Designing a nanobody against an Hpt domain-containing protein

A glutamate stands out on the helical surface of this Hpt domain-containing protein, because the starting nanobody reaches it from its N-terminus, its CDR1 loop and its CDR3 loop at once.

Target sequence: MEVRANMQVSLDSAKYKLVEEHLARLKDEFRKNLDERILKIETCWIAAKDPELAENALAVVIHEVHRLAGTAASFGFHAIGEEAAQLDARLQSALQQSFSWSMFEEFDSKIEYLLDLLEAELP

Starting nanobody: QVQLQESGGGLVQAGGSLRLSCAAAGRTRFIQAVGWFRQAPGKEREFVGTMNLNDGSTYYADSVKGRFIISRDNAKNTVYLQMNSLKPEDTAVYYCAATHDEVLTLKTVAYWGQGTQVTVSS

Here is the predicted structure of the unmutated complex.
């Protein structure tokens, strides 16, 4: 009975270690391209203010926010995931109406906050 | 976003010196180069000089080379423009600029300061 209980504890410990290693790998994968994603969102958000660039730039930002909303919590970044999800819903609604900067200007502080959350997760 | 604030402009006699400061605040981690442009009345904004923040290397327009020196204080997040042997043709509004690109040009500027006036009297 003690041998079987010790074997079960040992197997459960190995299982926890494998799960922890998998989650760590997912977080590392999320972080590997995080600087590029931050810069893409930042530069496209700036470009969105130029009428000639706005439509394409907003589409990039909205797409990146949508991807974060769908994935960040799964990688263990729950604050990022929650903020991105709230912002995604509002951005998607605005997108259906217009691609002009005037429809998105109100989100400036929320985009900057999301970028701050992302930057805090850089190595 | 990044906020740039210039200071140190003013009136100076020809042959004199002046030091401009550009303090940066905000998301400065992704800034790769900082530099200076200037705009005289009725003229287009022109490049003055730049510093690559990764290696500290500097590059200057021919009109200011040897007279202007860019330096930085990383602890204060500040870049300086030391202007020596000033000439009346150096009179302009001086703008700090920052870029996410390795090379600072009018097309790569991501952030501008508000500008500081430099006036060089004869």
């Amino acid at each position: 009975m003690e041998v079987r209980a010790n074997m079960q504890v040992s197997l459960d410990s190995a299982k926890y270690k494998l799960v922890e290693e998998h989650l760590a790998r997912l977080k590392d994968e999320f972080r590997k391209n995080l600087d590029e994603r931050i810069l893409k969102i930042e530069t496209c958000w700036i470009a969105a203010k130029d009428p000639e660039l706005a439509e394409n730039a907003l589409a990039v930002v909205i797409h990146e926010v949508h991807r974060l909303a769908g994935t960040a919590a799964s990688f263990g970044f729950h604050a990022i995931g929650e903020e991105a999800a709230q912002l995604d819903a509002r951005l998607q609604s605005a997108l259906q109406q217009s691609f002009s900067w005037s429809m998105f200007e109100e989100f400036d502080s929320k985009i900057e906050y999301l970028l701050d959350l992302l930057e805090a997760e850089l190595p | 976003q990044v906020q740039l604030q210039e200071s140190g402009g003013g009136l100076v006699q020809a042959g004199g010196s002046l030091r401009l400061s550009c303090a940066a605040a905000g998301r400065t981690r992704f800034i790769q180069a900082v530099g200076w442009f200037r705009q005289a009345p009725g003229k287009e904004r022109e490049f003055v000089g730049t510093m690559n923040l990764n290696d500290g290397s500097t590059y200057y327009a021919d009109s200011v080379k040897g007279r202007f020196i860019i330096s930085r204080d990383n602890a204060k997040n500040t870049v300086y423009l030391q202007m020596n042997s000033l000439k009346p043709e150096d009179t302009a509004v001086y703008y700090c600029a920052a870029t996410h690109d390795e090379v600072l040009t009018l097309k790569t500027v991501a952030y501008w300061g508000q500008g500081t006036q430099v006036t060089v009297s004869s």

Numbering is sequential along each chain, not by an antibody scheme. That glutamate, Glu42, hydrogen-bonds to the binder's Tyr111 and Gln1 backbone and pairs with its Arg27. All structures and outcomes here are model predictions, so experiments might show something different.

1. Q: Are R27Y and Y111R together expected to enhance or reduce affinity? A: They are expected to reduce it greatly. The binder's Arg27, in CDR1, forms salt bridges with the target's Glu42, Glu112, Asp116 and Glu119, which tyrosine cannot do. Its Tyr111, in CDR3, rests against target Ile46. The candidate has no reliable modelled placement, so its new contacts are unknown.

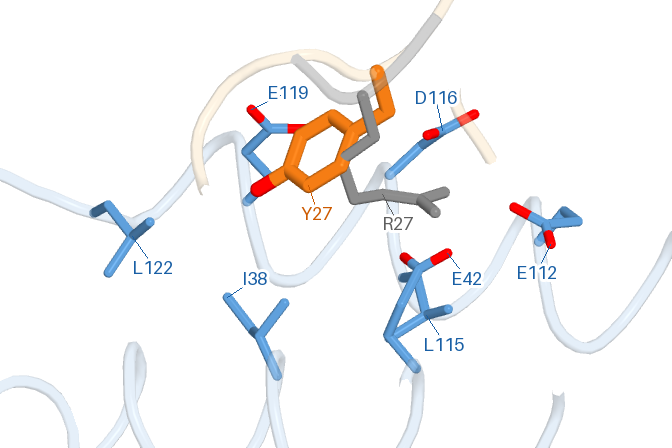
R27Y overlaid on the earlier pose, with the old side chain gray, the new one orange and target residues, including Glu42 and Asp116, blue. Dashes in these pictures mark polar contacts in a single prediction; the text counts only contacts that most of the models share.

2. Q: In the model, do R27H and F30I tighten or loosen the complex? A: They loosen it severely, leaving no clear pose. Histidine is shorter than arginine and mostly neutral, probably a poor match for the acidic cluster. Isoleucine removes the CDR1 ring that lies against the target's Asp35, Ile38 and Leu39.

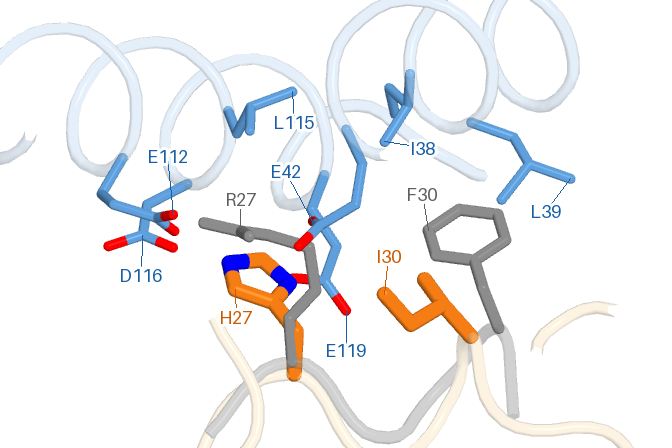
R27H and F30I overlaid on the earlier pose, near target Ile38, Leu39 and Glu42.

3. Q: Could you tell me whether R29L with H100Q tends to improve or spoil binding? A: The pair badly spoils predicted binding. The binder's Arg29 touches target Leu122 and hydrogen-bonds to the Pro123 backbone, while its His100, in CDR3, meets target Leu39 and Thr43. Losing either could matter, but the new arrangement is too uncertain to tell.

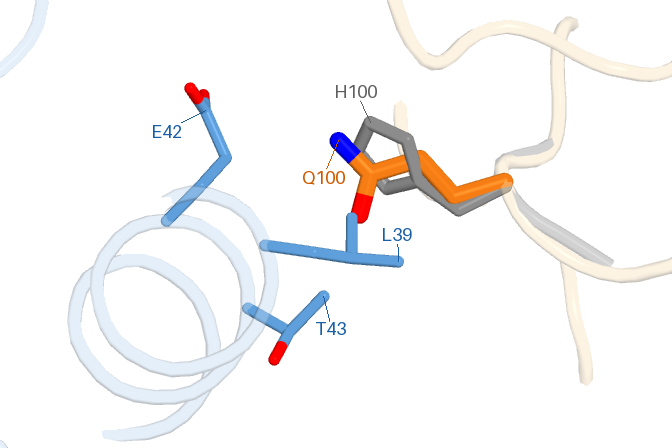
H100Q overlaid on the earlier pose, near target Leu39, Glu42 and Thr43.

4. Q: Does binding survive F30Y and Y111W intact? A: No, it is predicted to weaken. The binder's Tyr30 adds a hydrogen bond to target Asp35, and its Arg29 gains a salt bridge there. Its Trp111 still touches target Ile46 but lacks tyrosine's bond to Glu42. The binder's Arg27 and Arg29 also lose their hydrogen bonds to the target backbone. The losses apparently outweigh the gains.

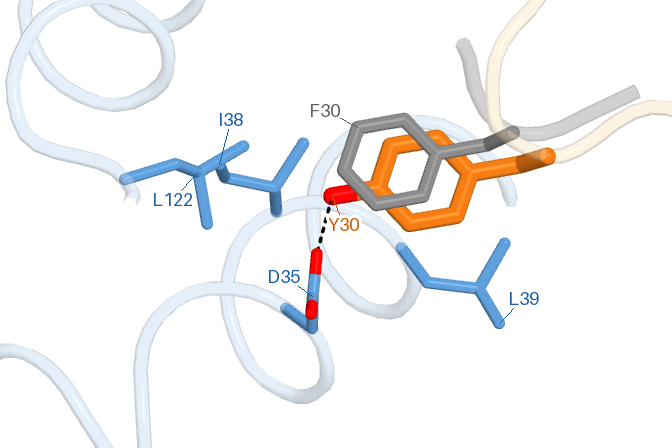
F30Y beside target Asp35, Ile38 and Leu39.

5. Q: Should R29A, F30L and H100N raise or lower affinity? A: They are expected to lower it sharply. No dependable pose emerges. Smaller side chains may leave the target's Ile38, Leu39 and Leu122 poorly covered, though no single replacement can be blamed.

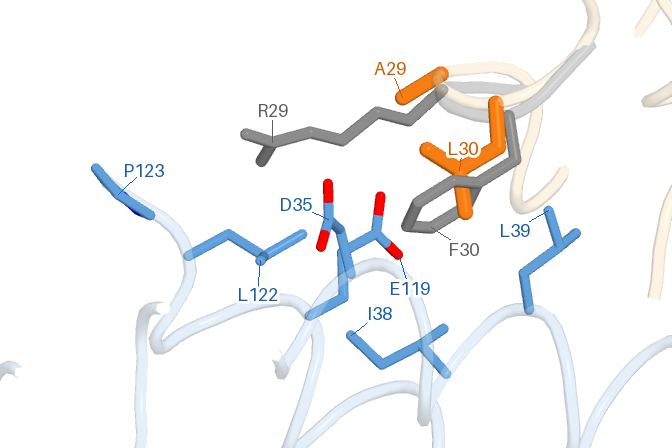
F30L and R29A overlaid on the earlier pose, near target Leu39, Leu122 and Pro123.

6. Q: Do F30Y, V34M and D55S tighten or loosen the modelled complex? A: They tighten it, and all three enter the best design so far. The binder's Tyr30 keeps the ring's packing and hydrogen-bonds to target Asp35. Its Arg29 trades the bond to target Pro123 for a salt bridge with Asp35. Its Met34 (CDR1) and Ser55 (CDR2) make no lasting target contact, though they could help indirectly. Since candidate 4 shares F30Y, suspicion there falls on Y111W.

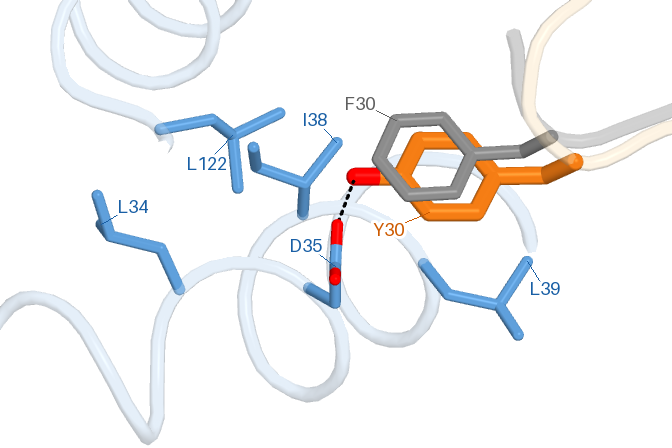
F30Y among target Leu34, Asp35, Ile38 and Leu39.

7. Q: Would you say that R29N with Y30R improves or spoils binding? A: The pair spoils predicted binding severely, and the pose is uncertain. Short, neutral asparagine cannot keep the salt bridge from binder Arg29 to target Asp35, and may not reach Leu122. The neighbouring tyrosine ring goes at the same time, so the effects cannot be separated.

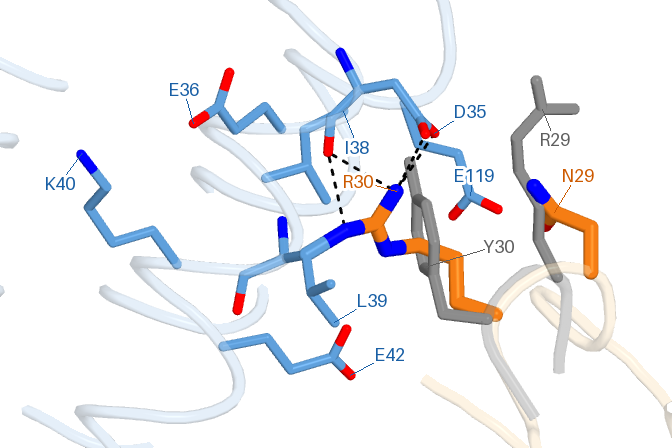
Y30R and R29N near target Asp35, Leu39 and Glu119.

8. Q: Does binding come through A110V and Y111L intact? A: No, it weakens greatly in the model, which cannot place the binder reliably. The binder's Ala110 only grazes target Ile46. Valine adds bulk there, while leucine at 111 lacks both the ring that meets Ile46 and the hydroxyl for target Glu42.

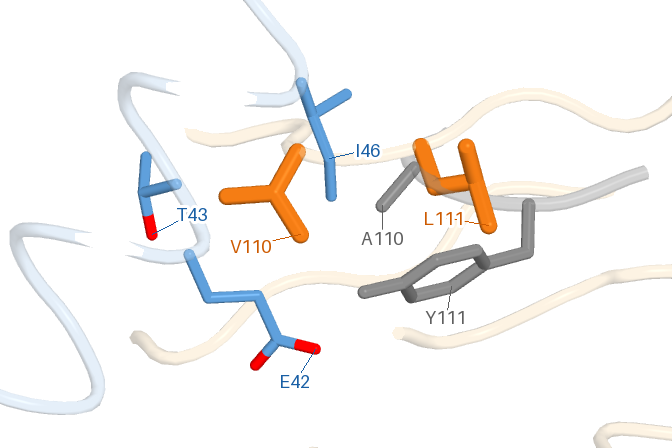
Y111L and A110V beside target Glu42, Thr43 and Ile46.

9. Q: Are R27K, Y30F and Y111F expected to enhance or reduce affinity? A: They are expected to reduce it greatly, with no trustworthy pose. Each looks conservative, but the phenylalanines lack the hydroxyls that bond to target Asp35 and Glu42. Lysine keeps the charge without arginine's broad guanidinium group, which can engage several carboxylates together.

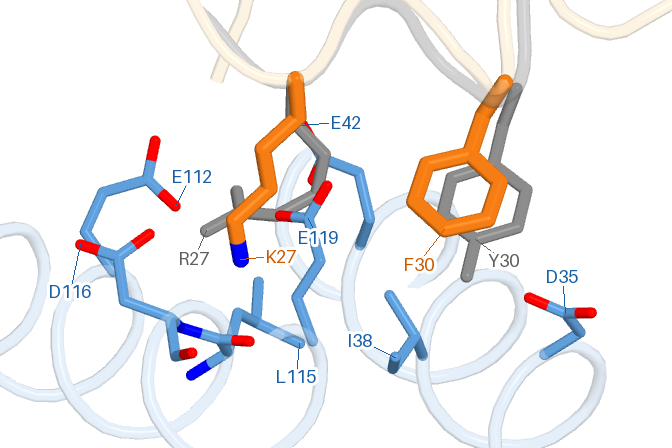
Y30F and R27K overlaid on the earlier pose, near target Asp35, Glu42 and Asp116.

10. Q: In the model, do H100F and T108S tighten or loosen the complex? A: They tighten it, and both join the best design so far. The binder's Phe100 keeps histidine's contacts with target Leu39 and Thr43 and extends to Glu42 and Ile46. A larger, less polar ring plausibly suits this helix face. Its Ser108, like the threonine before it, has no steady contact, although its contribution is not isolated.

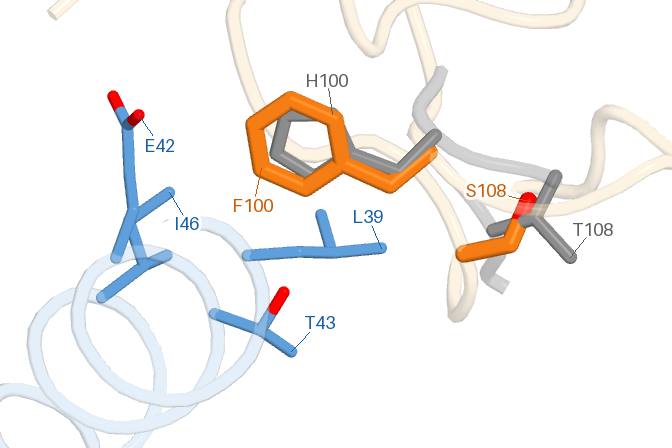
H100F and T108S with target Leu39, Glu42, Thr43 and Ile46.

11. Q: Could you tell me whether R27K, F100T and A110G improve or spoil binding? A: They badly spoil predicted binding, and no convincing placement remains. Lysine again stands in for arginine at the acidic cluster, threonine offers less surface to target Leu39 and Ile46, and glycine may make CDR3 more flexible.

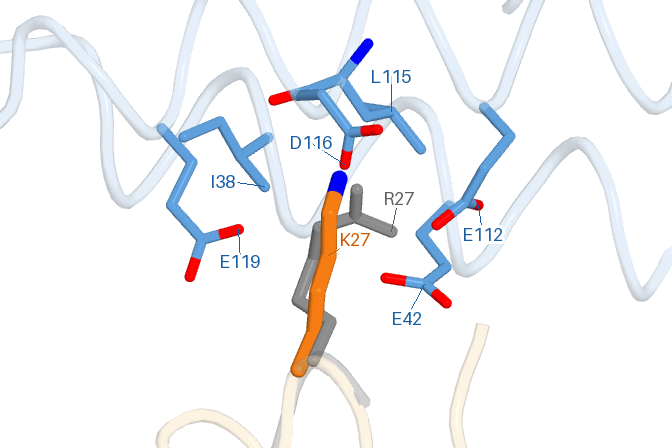
R27K overlaid on the earlier pose, near target Glu42, Glu112 and Asp116.

12. Q: Does binding survive R29L and A110W intact? A: No, it is predicted to weaken drastically. Leucine cannot form a salt bridge with target Asp35, and tryptophan may crowd the space beside target Ile46. Without a reliable pose, both explanations are tentative.

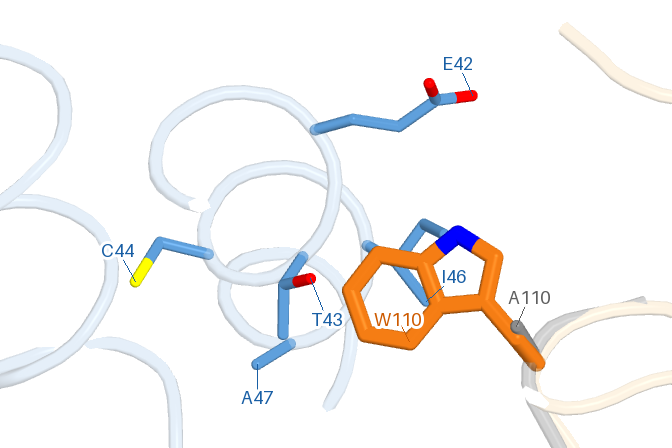
A110W overlaid on the earlier pose, near target Thr43, Ile46 and Ala47.

13. Q: Should Y30M and Y111F raise or lower affinity? A: They are expected to lower it sharply. The binder's Met30 touches target Asp35 and Leu39 but loses Ile38 and the hydrogen bond. Its Phe111 keeps target Ile46 but cannot bond to Glu42. The binder's Arg27 and Arg29 gain bonds to the target backbone, yet lose salt bridges to Glu119 and Asp35 respectively. Packing seems unable to make up for these polar side-chain contacts.

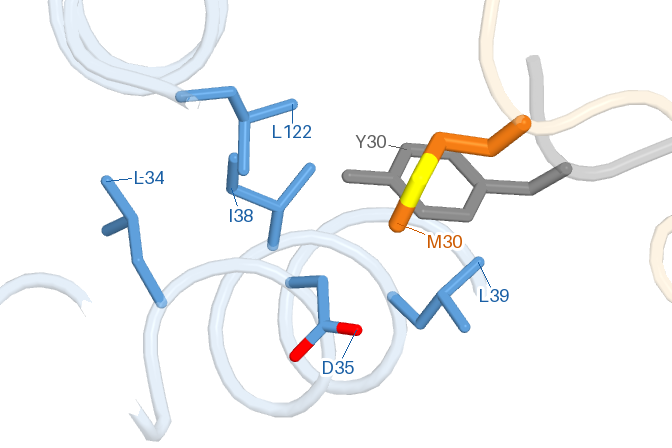
Y30M beside target Asp35, Ile38 and Leu39.

14. Q: Do R27Q and F100L tighten or loosen the modelled complex? A: They loosen it greatly, leaving its geometry unresolved. Glutamine can donate hydrogen bonds but brings no charge to the target's acidic cluster, and leucine may cover the Leu39 to Ile46 surface less fully than a ring.

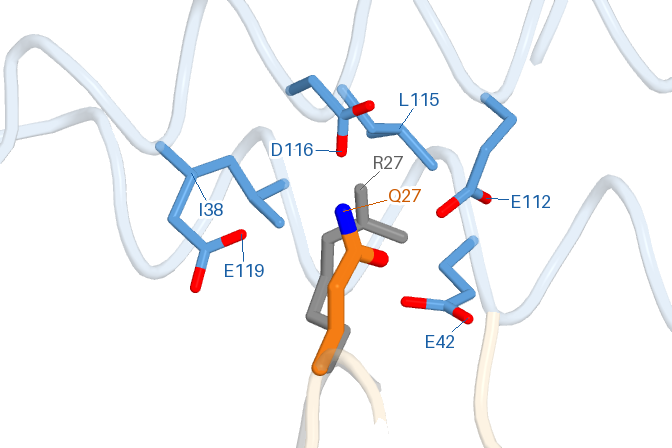
R27Q overlaid on the earlier pose, near target Glu42, Asp116 and Glu119.

15. Q: Would you say that R27N with A110Y improves or spoils binding? A: The pair spoils predicted binding severely, with no dependable pose. Asparagine forfeits the salt bridges and probably falls short of target Leu115, against which arginine lies. Tyrosine may also be too bulky beside target Ile46.

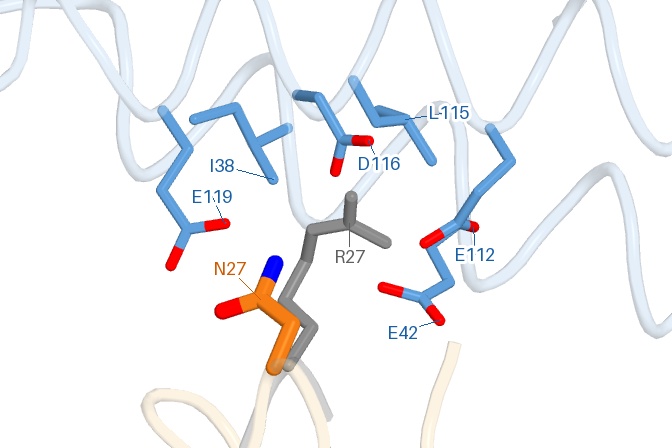
R27N overlaid on the earlier pose, near target Glu112, Leu115 and Asp116.

16. Q: Does binding come through R27N and Y30V intact? A: No, it weakens greatly in the model, and the binder's placement is unclear. The charge at binder position 27 is gone again, and valine's short side chain cannot hydrogen-bond to target Asp35.

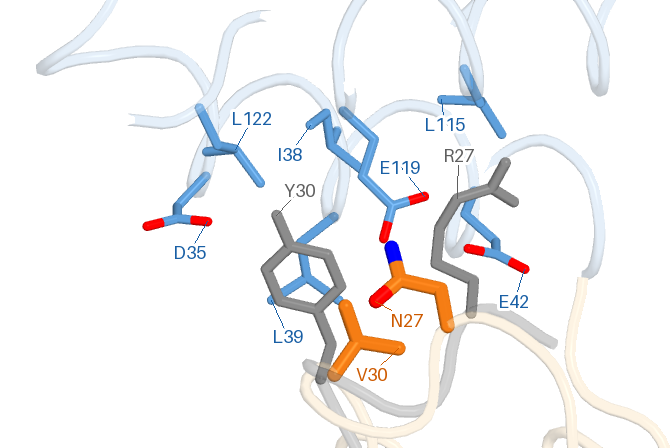
R27N and Y30V overlaid on the earlier pose, near target Asp35, Glu42 and Leu115.

17. Q: Are Y30R and E102P expected to enhance or reduce affinity? A: They are expected to enhance it, and both are kept. The binder's Arg30 still lies along target Asp35, Ile38 and Leu39, and forms salt bridges with Asp35 and Glu119. Its Arg27 gives up the Glu119 bridge but regains a bond to the target's Glu112 backbone, and its Phe100 loses target Ile46. Binder Pro102 makes no steady contact, but may stiffen CDR3, and it removes a negative charge. Candidate 7 also carries Y30R, so the accompanying replacements evidently matter.

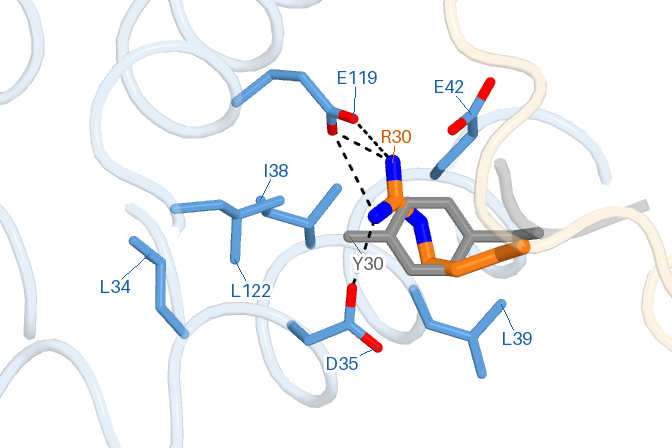
Y30R among target Asp35, Ile38, Leu39 and Glu119.

Candidate 17 is the best design overall, with far better predicted binding than the start and a confidently modelled interface. It carries F30R, V34M, D55S, H100F, E102P and T108S.

Final nanobody: QVQLQESGGGLVQAGGSLRLSCAAAGRTRRIQAMGWFRQAPGKEREFVGTMNLNSGSTYYADSVKGRFIISRDNAKNTVYLQMNSLKPEDTAVYYCAATFDPVLTLKSVAYWGQGTQVTVSS

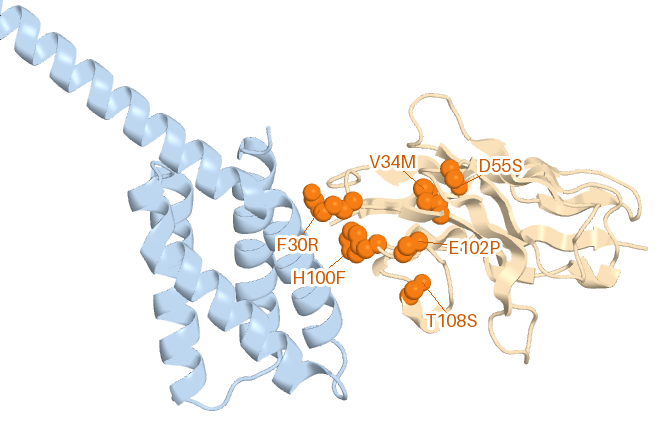
The final complex, with the target pale blue, the binder pale orange and side chains that differ from the start as orange spheres.

The predictions favor a binder that meets this acidic target with CDR1 arginines. Binder Arg27 serves target Glu42, Glu112 and Asp116, while binder Arg29 serves Asp35 and Leu122. Position 30 appears to want a side chain that both covers target Ile38 and Leu39 and bonds to Asp35: tyrosine, or arginine in the company of binder Arg29 and Pro102. In CDR3, the predictions favor phenylalanine at 100, over target Leu39 and Thr43, and tyrosine at 111, linking target Glu42 and Ile46. The binder's Gln1 backbone adds bonds to Glu42 and Glu112.

They disfavor replacing the binder's Arg27, Arg29, Ala110 or Tyr111, even with similar residues, and placing aliphatic side chains at 30, although each of these warnings rests on replacements made in combination.